# Nanobody substitutions against a Bacillus resolvase HTH domain-containing protein

The target is a resolvase HTH domain-containing protein from Bacillus.

Target sequence: MEKTRRKSKKNTNKKWDDICRQAAVLLEQGLRLKDICKQLDLDTNSLYRQLKSRGIYPLETQEIRIQKNKEKWDSFCEKAVVLQKLGMSYSKISKHLGCHTASLCTELKKRELN

Starting nanobody, numbered sequentially along the chain: QVQLQESGGGLVQPGGSLRLSCAASGSDIGRFVVGWYRQAPGKQRELVAAILRTGGPLYADSVKGRFTISRDNAKNTVYLQMNSLKPEDTAVYYCTAEKISRWGDYWGQGTQVTVSS

Predicted complex (target, then binder):
């Protein structure tokens, strides 16, 4: 049995309305967003966006964003320490990483890597 | 705690190649940023290559395109392939393992590389 490969915007929104309603019930029961996505076989970013568009904000999504940001800065700071040892200025390092120099310096200071 | 043992140094003619090895014991080398430093007589020690825990290599400008750092986690060993060697590459080469803190830097005893006619 072959499913329709392309859905209209209206049909996709109706499907997401039902999914988000089900997800809201699961959130009320105490399930975490990642567990709901696993149970419903959904992409976490997609479900989060659809919940957000409907005014539903799972608290652990903020925790996930904080953790991803920390992991990004852990990686940036590791690379920055090595690049500085190779002779690059923090200005050049931040340009290479695609971040503001002030943010890099702040994150290095937090980790006692300055 | 990790112990590092370098090998593969020696005498080579200009334009030649050497492969340095840094064998680790006591801990998984993949948990560290691994660097190769060198120190020529009368000069300060300088970092020439490093491999990040994520596996991304970084090089000093003086060796880019000539040196390649790599890691074999199964053998707990990091390598420095040195091609197109020049007399200015003559130095004692040291392997290091760092957890990116002021503490925990571990150094091997060094291996001599001499590039001479």
């Amino acid at each position: 049995m072959e499913k329709t490969r392309r859905k209209s915007k209206k049909n996709t929104n109706k499907k997401w309305d039902d999914i988000c309603r089900q997800a809201a019930v699961l959130l009320e029961q105490g399930l975490r967003l990642k567990d709901i996505c696993k149970q419903l076989d959904l992409d976490t970013n997609s479900l989060y966006r659809q919940l957000k568009s409907r005014g539903i904000y799972p608290l652990e999504t903020q925790e996930i964003r904080i953790q991803k940001n920390k992991e990004k800065w852990d990686s940036f700071c590791e690379k920055a320490v090595v690049l500085q040892k190779l002779g690059m200025s923090y200005s050049k390092i931040s340009k290479h990483l695609g971040c503001h120099t002030a943010s890099l310096c702040t994150e290095l200071k937090k980790r006692e890597l300055n | 705690q990790v112990q590092l043992q370098e090998s593969g140094g020696g005498l080579v003619q200009p334009g030649g190649s050497l492969r340095l090895s840094c064998a680790a014991s006591g801990s998984d080398i993949g948990r560290f940023v691994v660097g190769w430093y060198r120190q020529a007589p009368g000069k300060q020690r300088e970092l020439v290559a490093a491999i990040l825990r994520t596996g991304g290599p970084l090089y000093a400008d003086s060796v880019k395109g000539r040196f390649t750092i790599s890691r074999d986690n199964a053998k707990n060993t990091v390598y420095l392939q040195m091609n197109s060697l020049k007399p200015e590459d003559t130095a004692v080469y040291y392997c290091t393992a760092e957890k990116i803190s002021r503490w925990g830097d571990y150094w091997g005893q060094g291996t001599q590389v001499t590039v001479s006619s």

All structures and binding outcomes here are computer predictions, not measurements.

## p.Leu52Ala, p.Leu58Asp and p.Ser101Pro

Q: In the binder's CDR2, Leu52 lies against target Glu78, Lys79 and Val82, and Leu58 against Lys79, Val82 and Leu83. CDR3's Ser101 has no stable contact. How do alanine, aspartate and proline fare, respectively?

A: The mutant scores below the starting design, which remains the current lead. Ala52 only grazes Glu78 and Pro101 stays unengaged. Asp58 keeps its neighbors and forms a salt bridge with Lys79, while binder Ala50 meets Val82, but this probably cannot repay the lost hydrophobic bulk.

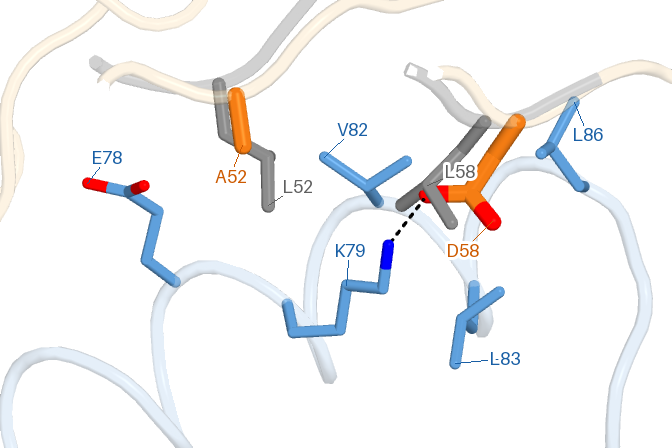
Binder substitutions p.Leu58Asp and p.Leu52Ala beside target Glu78, Lys79, Val82 and Leu83, with old side chains gray, new ones orange and target residues blue. These views use one predicted model apiece and draw its polar contacts as dashes; only those that persist from model to model count as bonds in the text.

## p.Leu58Tyr and p.Ser101Met

Q: What if Leu58, on target Lys79, Val82 and Leu83, becomes tyrosine and the idle Ser101 becomes methionine?

A: The calculation disfavors the pair. Tyr58 retains leucine's partners and Met101 reaches target Cys77, Glu78 and Leu113, but binder Arg53 loses its backbone hydrogen bond to Glu78. These contacts do not clearly explain the decline.

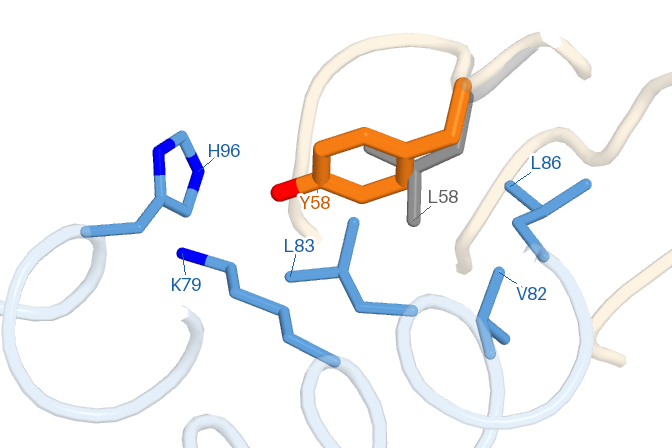
Binder p.Leu58Tyr near target Lys79, Val82 and Leu83.

## p.Leu52Ala and p.Ile100Val

Q: Leu52 covers target Glu78, Lys79 and Val82; CDR3's Ile100 covers Glu78, Val81 and Leu113. Can both shrink?

A: This mutant scores far below the current lead. Val100 keeps its partners, but Ala52 hardly reaches Glu78 and binder Leu58 leaves Lys79. Lost packing likely outweighs a new hydrogen bond from binder Thr54 to target Ser75.

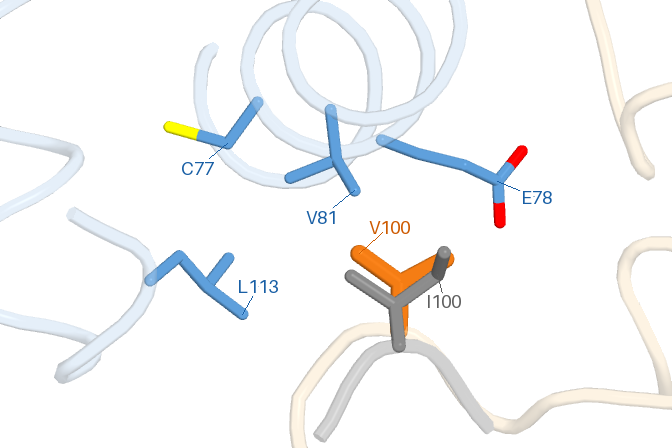
Binder p.Ile100Val near target Glu78, Val81 and Leu113.

## p.Leu52Tyr and p.Tyr59Phe

Q: Suppose Leu52 gives its place on target Glu78, Lys79 and Val82 to tyrosine, while CDR2's Tyr59, which brushes target Leu86, loses its hydroxyl. What follows?

A: The mutant is strongly disfavored. No reliable bound arrangement emerges, so crowding by the ring at 52 is only a guess.

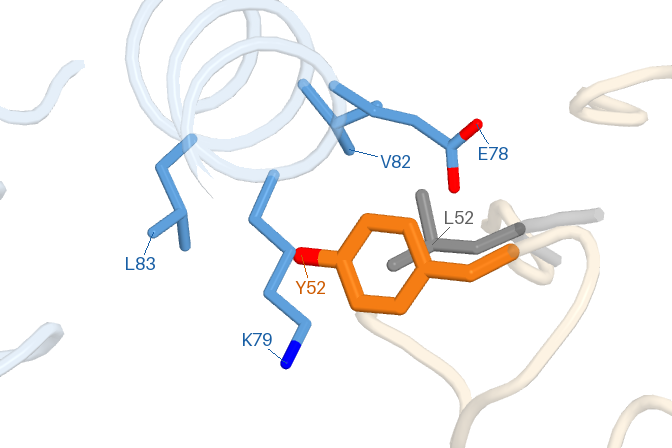
Binder p.Leu52Tyr near target Glu78, Lys79 and Val82.

## p.Thr54Ile and p.Tyr59Gly

Q: In CDR2, Thr54 only skims target Glu78, and Tyr59 target Leu86. Does replacing them with isoleucine and glycine matter?

A: The mutant scores below the current lead. Both contacts remain marginal and offer no explanation, though glycine might loosen the binder's own structure.

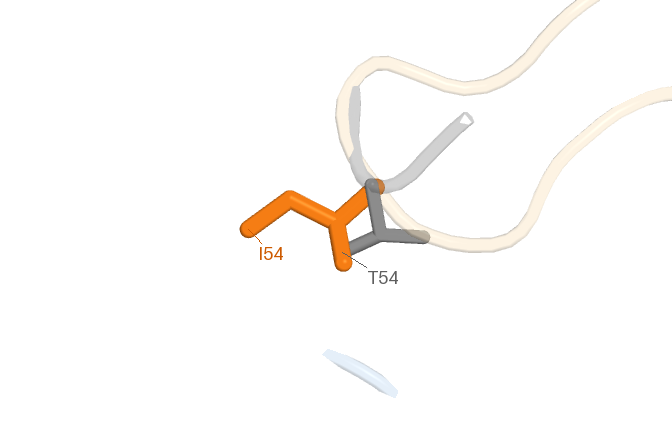
Binder p.Thr54Ile, with no target residue close enough to draw.

## p.Ala50Ile, p.Leu58Val and p.Ser101Ile

Q: CDR2's Ala50 grazes target Val82, Leu58 rests on Lys79, Val82 and Leu83, and Ser101 is free. How do beta-branched side chains suit these positions?

A: The calculation disfavors them heavily, and yields no trustworthy complex. Branching near the backbone may fit poorly around Val82, but no single substitution can be blamed.

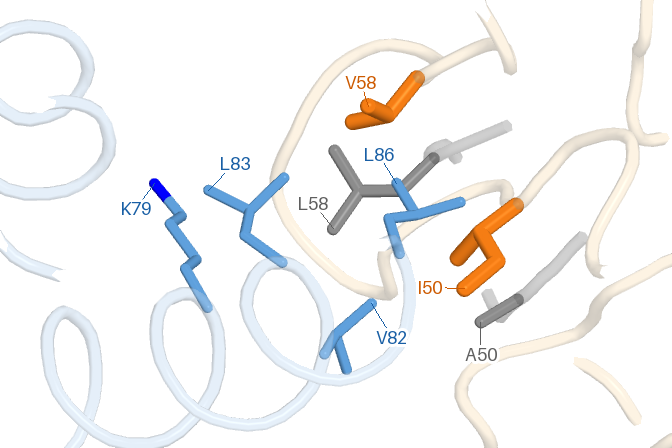
Binder p.Leu58Val and p.Ala50Ile near target Lys79, Val82, Leu83 and Leu86.

## p.Leu52Met and p.Ser101Met

Q: What does methionine do at both Leu52, which touches target Glu78, Lys79 and Val82, and the unengaged Ser101?

A: The mutant scores above the start and becomes the current lead. Met52 preserves leucine's contacts and Met101 spreads across target Asp74, Glu78, Arg111 and Leu113, although binder Arg53 loses its backbone hydrogen bond. Flexible chains plausibly mold to this surface. Met101 also appeared in a disfavored mutant, so its company seems to matter.

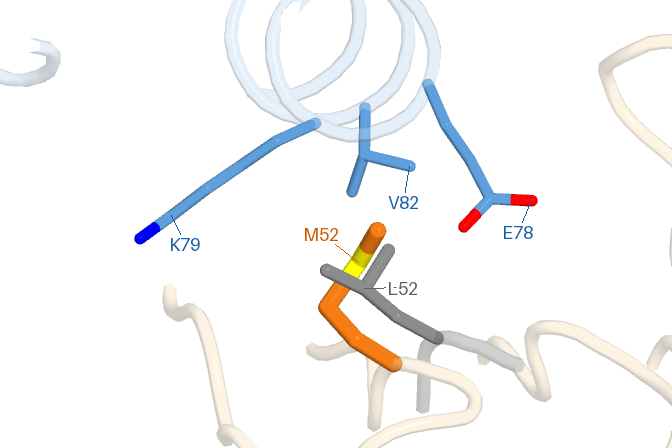
Binder p.Leu52Met near target Glu78, Lys79 and Val82.

## p.Arg53Tyr, p.Ile100Leu and p.Met101Trp

Q: CDR2's Arg53 forms a salt bridge with target Glu78, Ile100 contacts Glu78 and Val81, and Met101 spans Asp74, Glu78, Arg111 and Leu113. Can tyrosine, leucine and tryptophan stand in?

A: The result falls far below the current lead. Tyr53 lies against Glu78 and hydrogen-bonds to it, but has no charge. Leu100 merely brushes Glu78, and Trp101 keeps only Glu78 and Leu113. Each loss could contribute.

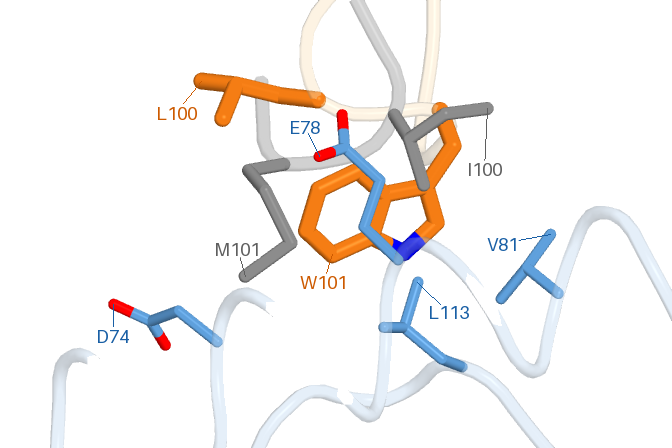
Binder p.Met101Trp and p.Ile100Leu near target Asp74, Glu78, Val81 and Leu113, with the old binder laid onto the new pose.

## p.Arg53Ile and p.Ile100Gln

Q: What if Arg53, paired with target Glu78, turns hydrophobic while Ile100, against Glu78 and Val81, turns polar?

A: The mutant is strongly disfavored. Both new residues make only glancing contact with Glu78, though binder Trp103 now meets target Lys85. The salt bridge and the Val81 contact again vanish together, so either may be responsible.

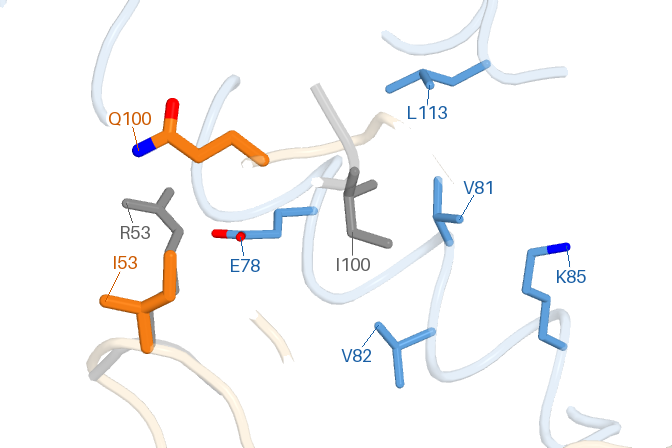
Binder p.Ile100Gln and p.Arg53Ile near target Glu78, Val81 and Val82.

## p.Thr54Asp and p.Trp103Arg

Q: Neither Thr54 nor CDR3's Trp103 holds a steady target contact in the current lead. What comes of giving them charges?

A: The calculation favors this mutant, making it the current lead. Arg103 hydrogen-bonds to the backbone of target Glu112, in a loop near the chain's end, while Asp54 has no regular partner. The added anchor may help, but the two effects are not separated.

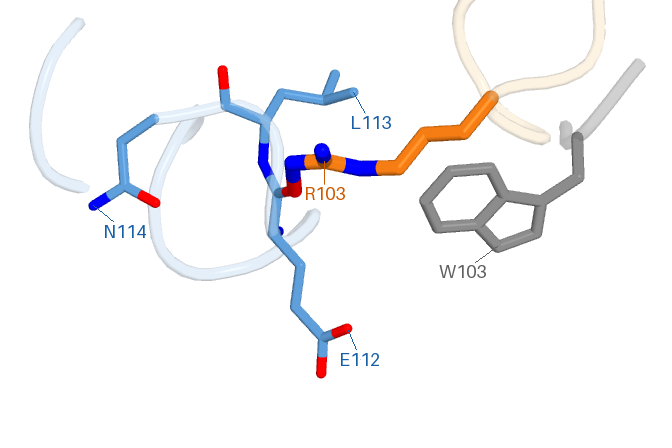
Binder p.Trp103Arg near target Glu112, Leu113 and Asn114.

## p.Met52Phe and p.Leu58Gln

Q: Met52 covers target Glu78, Lys79 and Val82, and Leu58 covers Lys79, Val82 and Leu83. How do phenylalanine and glutamine compare?

A: They score below the current lead. Phe52 loses Glu78, and Gln58 retains only Leu83 while hydrogen-bonding to target His96. Binder Asp54 gains a salt bridge with Lys79, yet the polar gains seem not to offset the thinner packing.

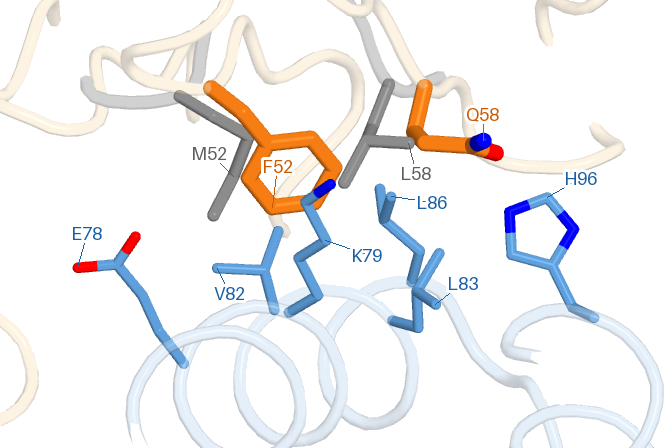
Binder p.Leu58Gln and p.Met52Phe near target Glu78, Lys79, Val82, Leu83 and His96.

## p.Leu58Tyr and p.Tyr59Met

Q: What happens when tyrosine replaces Leu58 on target Lys79, Val82 and Leu83, and methionine replaces Tyr59 at the edge of Leu86?

A: The mutant scores about level with the current lead, which is kept. Tyr58 holds the old contacts and adds packing and a hydrogen bond with target His96, and binder Asp54 pairs with Lys79. Met59 remains peripheral. Why the extra contacts bring no gain is unclear.

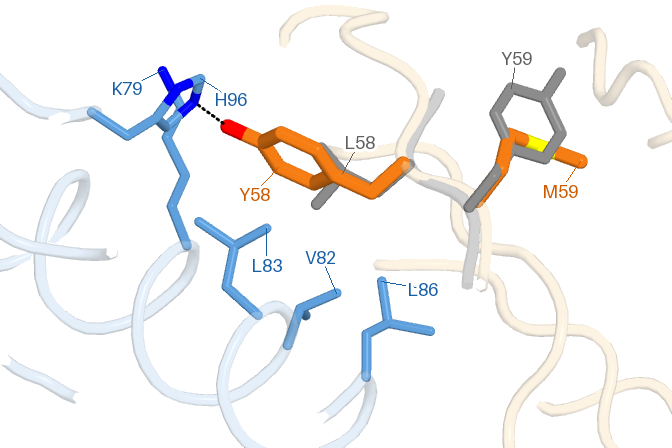
Binder p.Leu58Tyr and p.Tyr59Met near target Lys79, Val82, Leu83, Leu86 and His96.

## p.Tyr59Thr and p.Glu98Arg

Q: Tyr59 skims target Leu86, and CDR3's Glu98 forms a salt bridge with target Lys85. What do threonine and a reversed charge do?

A: The mutant drops far below the current lead. Thr59 still skims Leu86, but Arg98 puts positive charge beside Lys85. Binder Leu47 loses Lys85 and Ile100 loses Val81, as repulsion might cause.

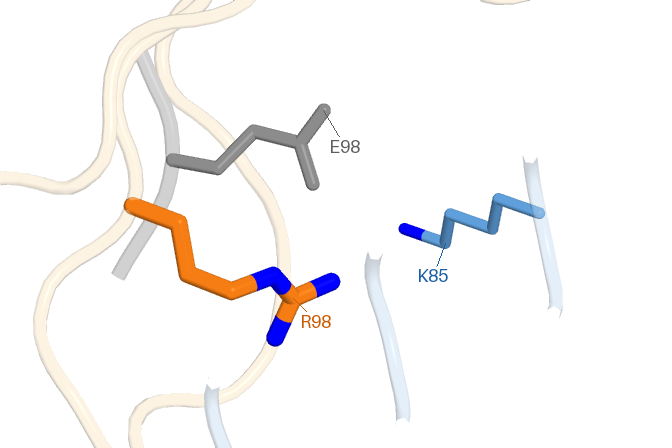
Binder p.Glu98Arg near target Lys85.

## p.Asp28Ser and p.Ile29Leu

Q: CDR1's Asp28 and Ile29 make no lasting target contact. Do serine and leucine change anything?

A: The calculation is essentially indifferent, and the current lead stays. Neither new residue engages the target, presumably because this stretch lies outside the interface.

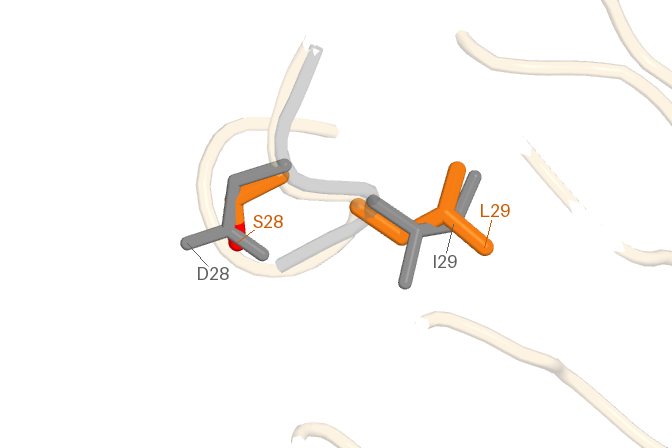
Binder p.Asp28Ser and p.Ile29Leu, with no target residue close enough to draw.

## p.Met52Val and p.Leu58Val

Q: Together, Met52 and Leu58 cover target Glu78, Lys79, Val82 and Leu83. Will valine serve at both?

A: This pair is heavily disfavored. Val52 loses Glu78, while Val58 leaves Lys79 and Val82, touching Leu83 and Leu86 instead. Valine is hydrophobic, but probably too short to cover the same stretch of helix.

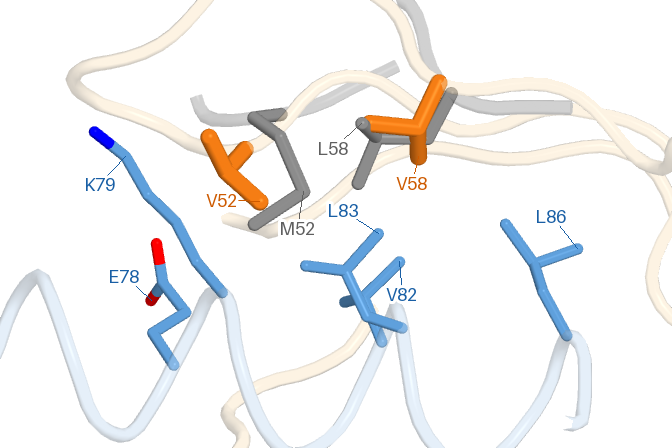
Binder p.Leu58Val and p.Met52Val near target Glu78, Lys79, Val82, Leu83 and Leu86.

## p.Val33Trp and p.Ile100Val

Q: CDR1's Val33 touches target Glu78, and Ile100 touches Glu78 and Val81. What if the first grows and the second shrinks?

A: The mutant scores below the current lead. Trp33 extends to target Val82 and Lys85, and Val100 adds Leu113. However, binder Glu98 loses its salt bridge and Leu58 loses Lys79, suggesting that the large ring displaces useful contacts.

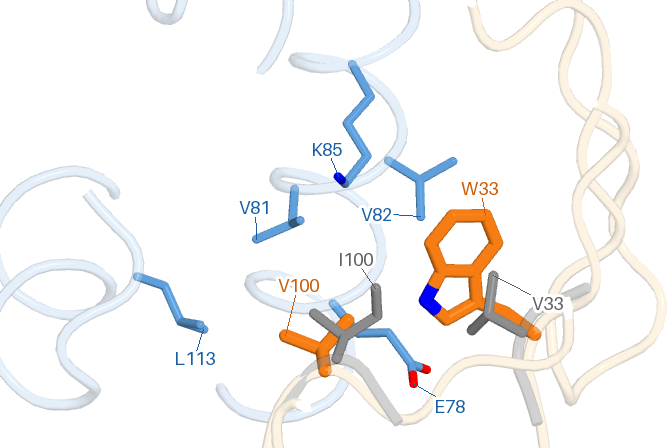
Binder p.Ile100Val and p.Val33Trp near target Glu78, Val81, Val82, Lys85 and Leu113.

## p.Tyr59Val and p.Glu98Tyr

Q: How does the binder fare with valine for Tyr59, bordering target Leu86, and neutral tyrosine for Glu98, the partner of target Lys85?

A: The calculation disfavors it. Val59 stays marginal and Tyr98 finds no stable contact, though binder Ile100 gains target Leu113. The decline is smaller than with Arg98, consistent with losing attraction without adding repulsion, although position 59 also differs.

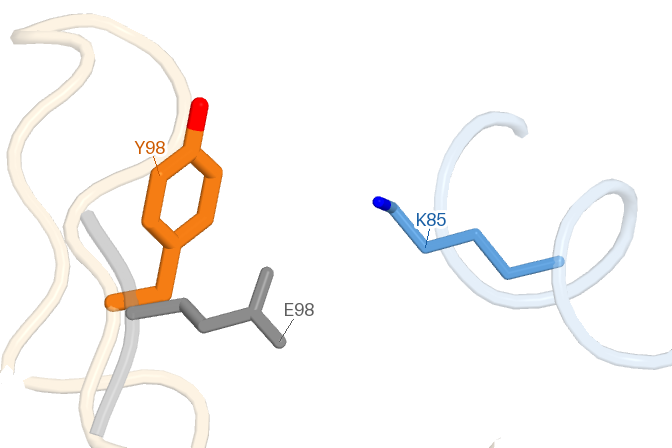
Binder p.Glu98Tyr near target Lys85.

## p.Gly56Val, p.Leu58Tyr and p.Asp105Lys

Q: CDR2's Gly56 and CDR3's Asp105 have no steady target partner, while Leu58 rests on Lys79, Val82 and Leu83. What do valine at 56, tyrosine at 58 and lysine at 105 do?

A: The mutant scores above the current lead and replaces it. Tyr58 again adds packing and a hydrogen bond at target His96, and Val56 grazes Lys79. Binder Asp54 pairs with Lys79 and Ile100 gains Leu113, while Val33 loses Glu78. Lys105 sits near the like-charged target Lys85, which is hard to read as helpful. Earlier Tyr58 mutants did not improve, so the credit belongs to the combination.

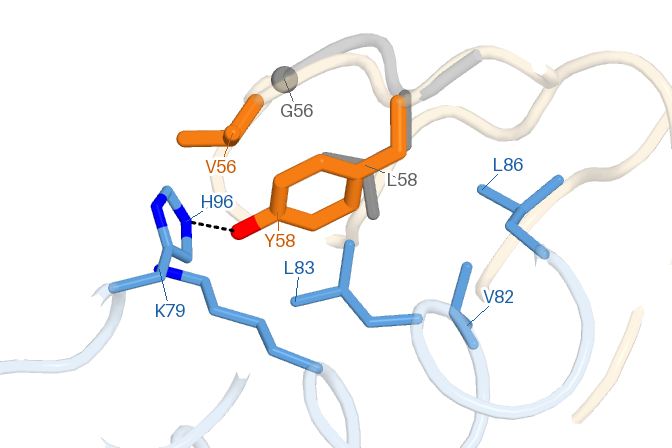
Binder p.Leu58Tyr and p.Gly56Val near target Lys79, Val82, Leu83 and His96.

## What the predictions favor against this target

The best design carries p.Leu52Met, p.Thr54Asp, p.Gly56Val, p.Leu58Tyr, p.Ser101Met, p.Trp103Arg and p.Asp105Lys. It scores far above the start, with a confidently predicted interface.

Final sequence: QVQLQESGGGLVQPGGSLRLSCAASGSDIGRFVVGWYRQAPGKQRELVAAIMRDGVPYYADSVKGRFTISRDNAKNTVYLQMNSLKPEDTAVYYCTAEKIMRRGKYWGQGTQVTVSS

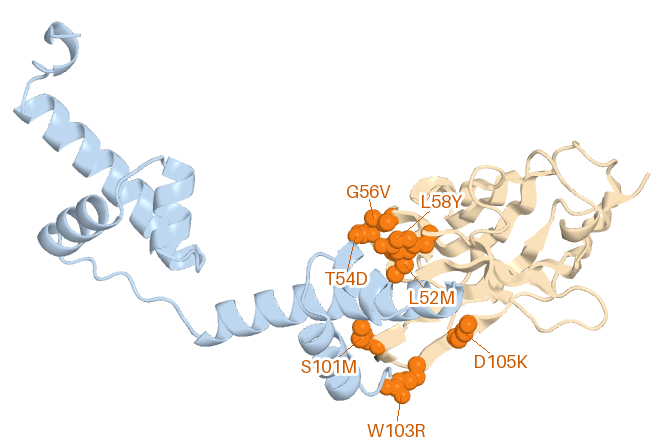
The final complex, with the target pale blue, the binder pale orange and side chains that differ from the start as orange spheres.

The predictions favor broad packing along the target helix bearing Glu78 to Leu86. Binder position 52 suits a flexible hydrophobic chain, such as methionine, that covers Glu78, Lys79 and Val82. Position 58 suits leucine or, in some combinations, tyrosine reaching His96. Binder Ile100 covers target Val81 and Leu113, with Met101 extending toward Asp74 and Arg111. In the framework, Leu47 rests on target Lys85 and Leu86, and Tyr37 hydrogen-bonds to Lys85.

Complementary charges surround this packing: binder Arg53 with target Glu78, Asp54 with Lys79, and Glu98 with Lys85. Binder Arg103 adds hydrogen bonds to the target backbone at Arg111 and Glu112.

The calculation disfavors mutants with short or aromatic residues at 52, valine or small polar residues at 58, tryptophan at 33, replacements of Ile100, or loss of the charge at 53 or 98. Since substitutions always came in groups, these preferences are inferences, and added contacts alone do not guarantee better predicted binding.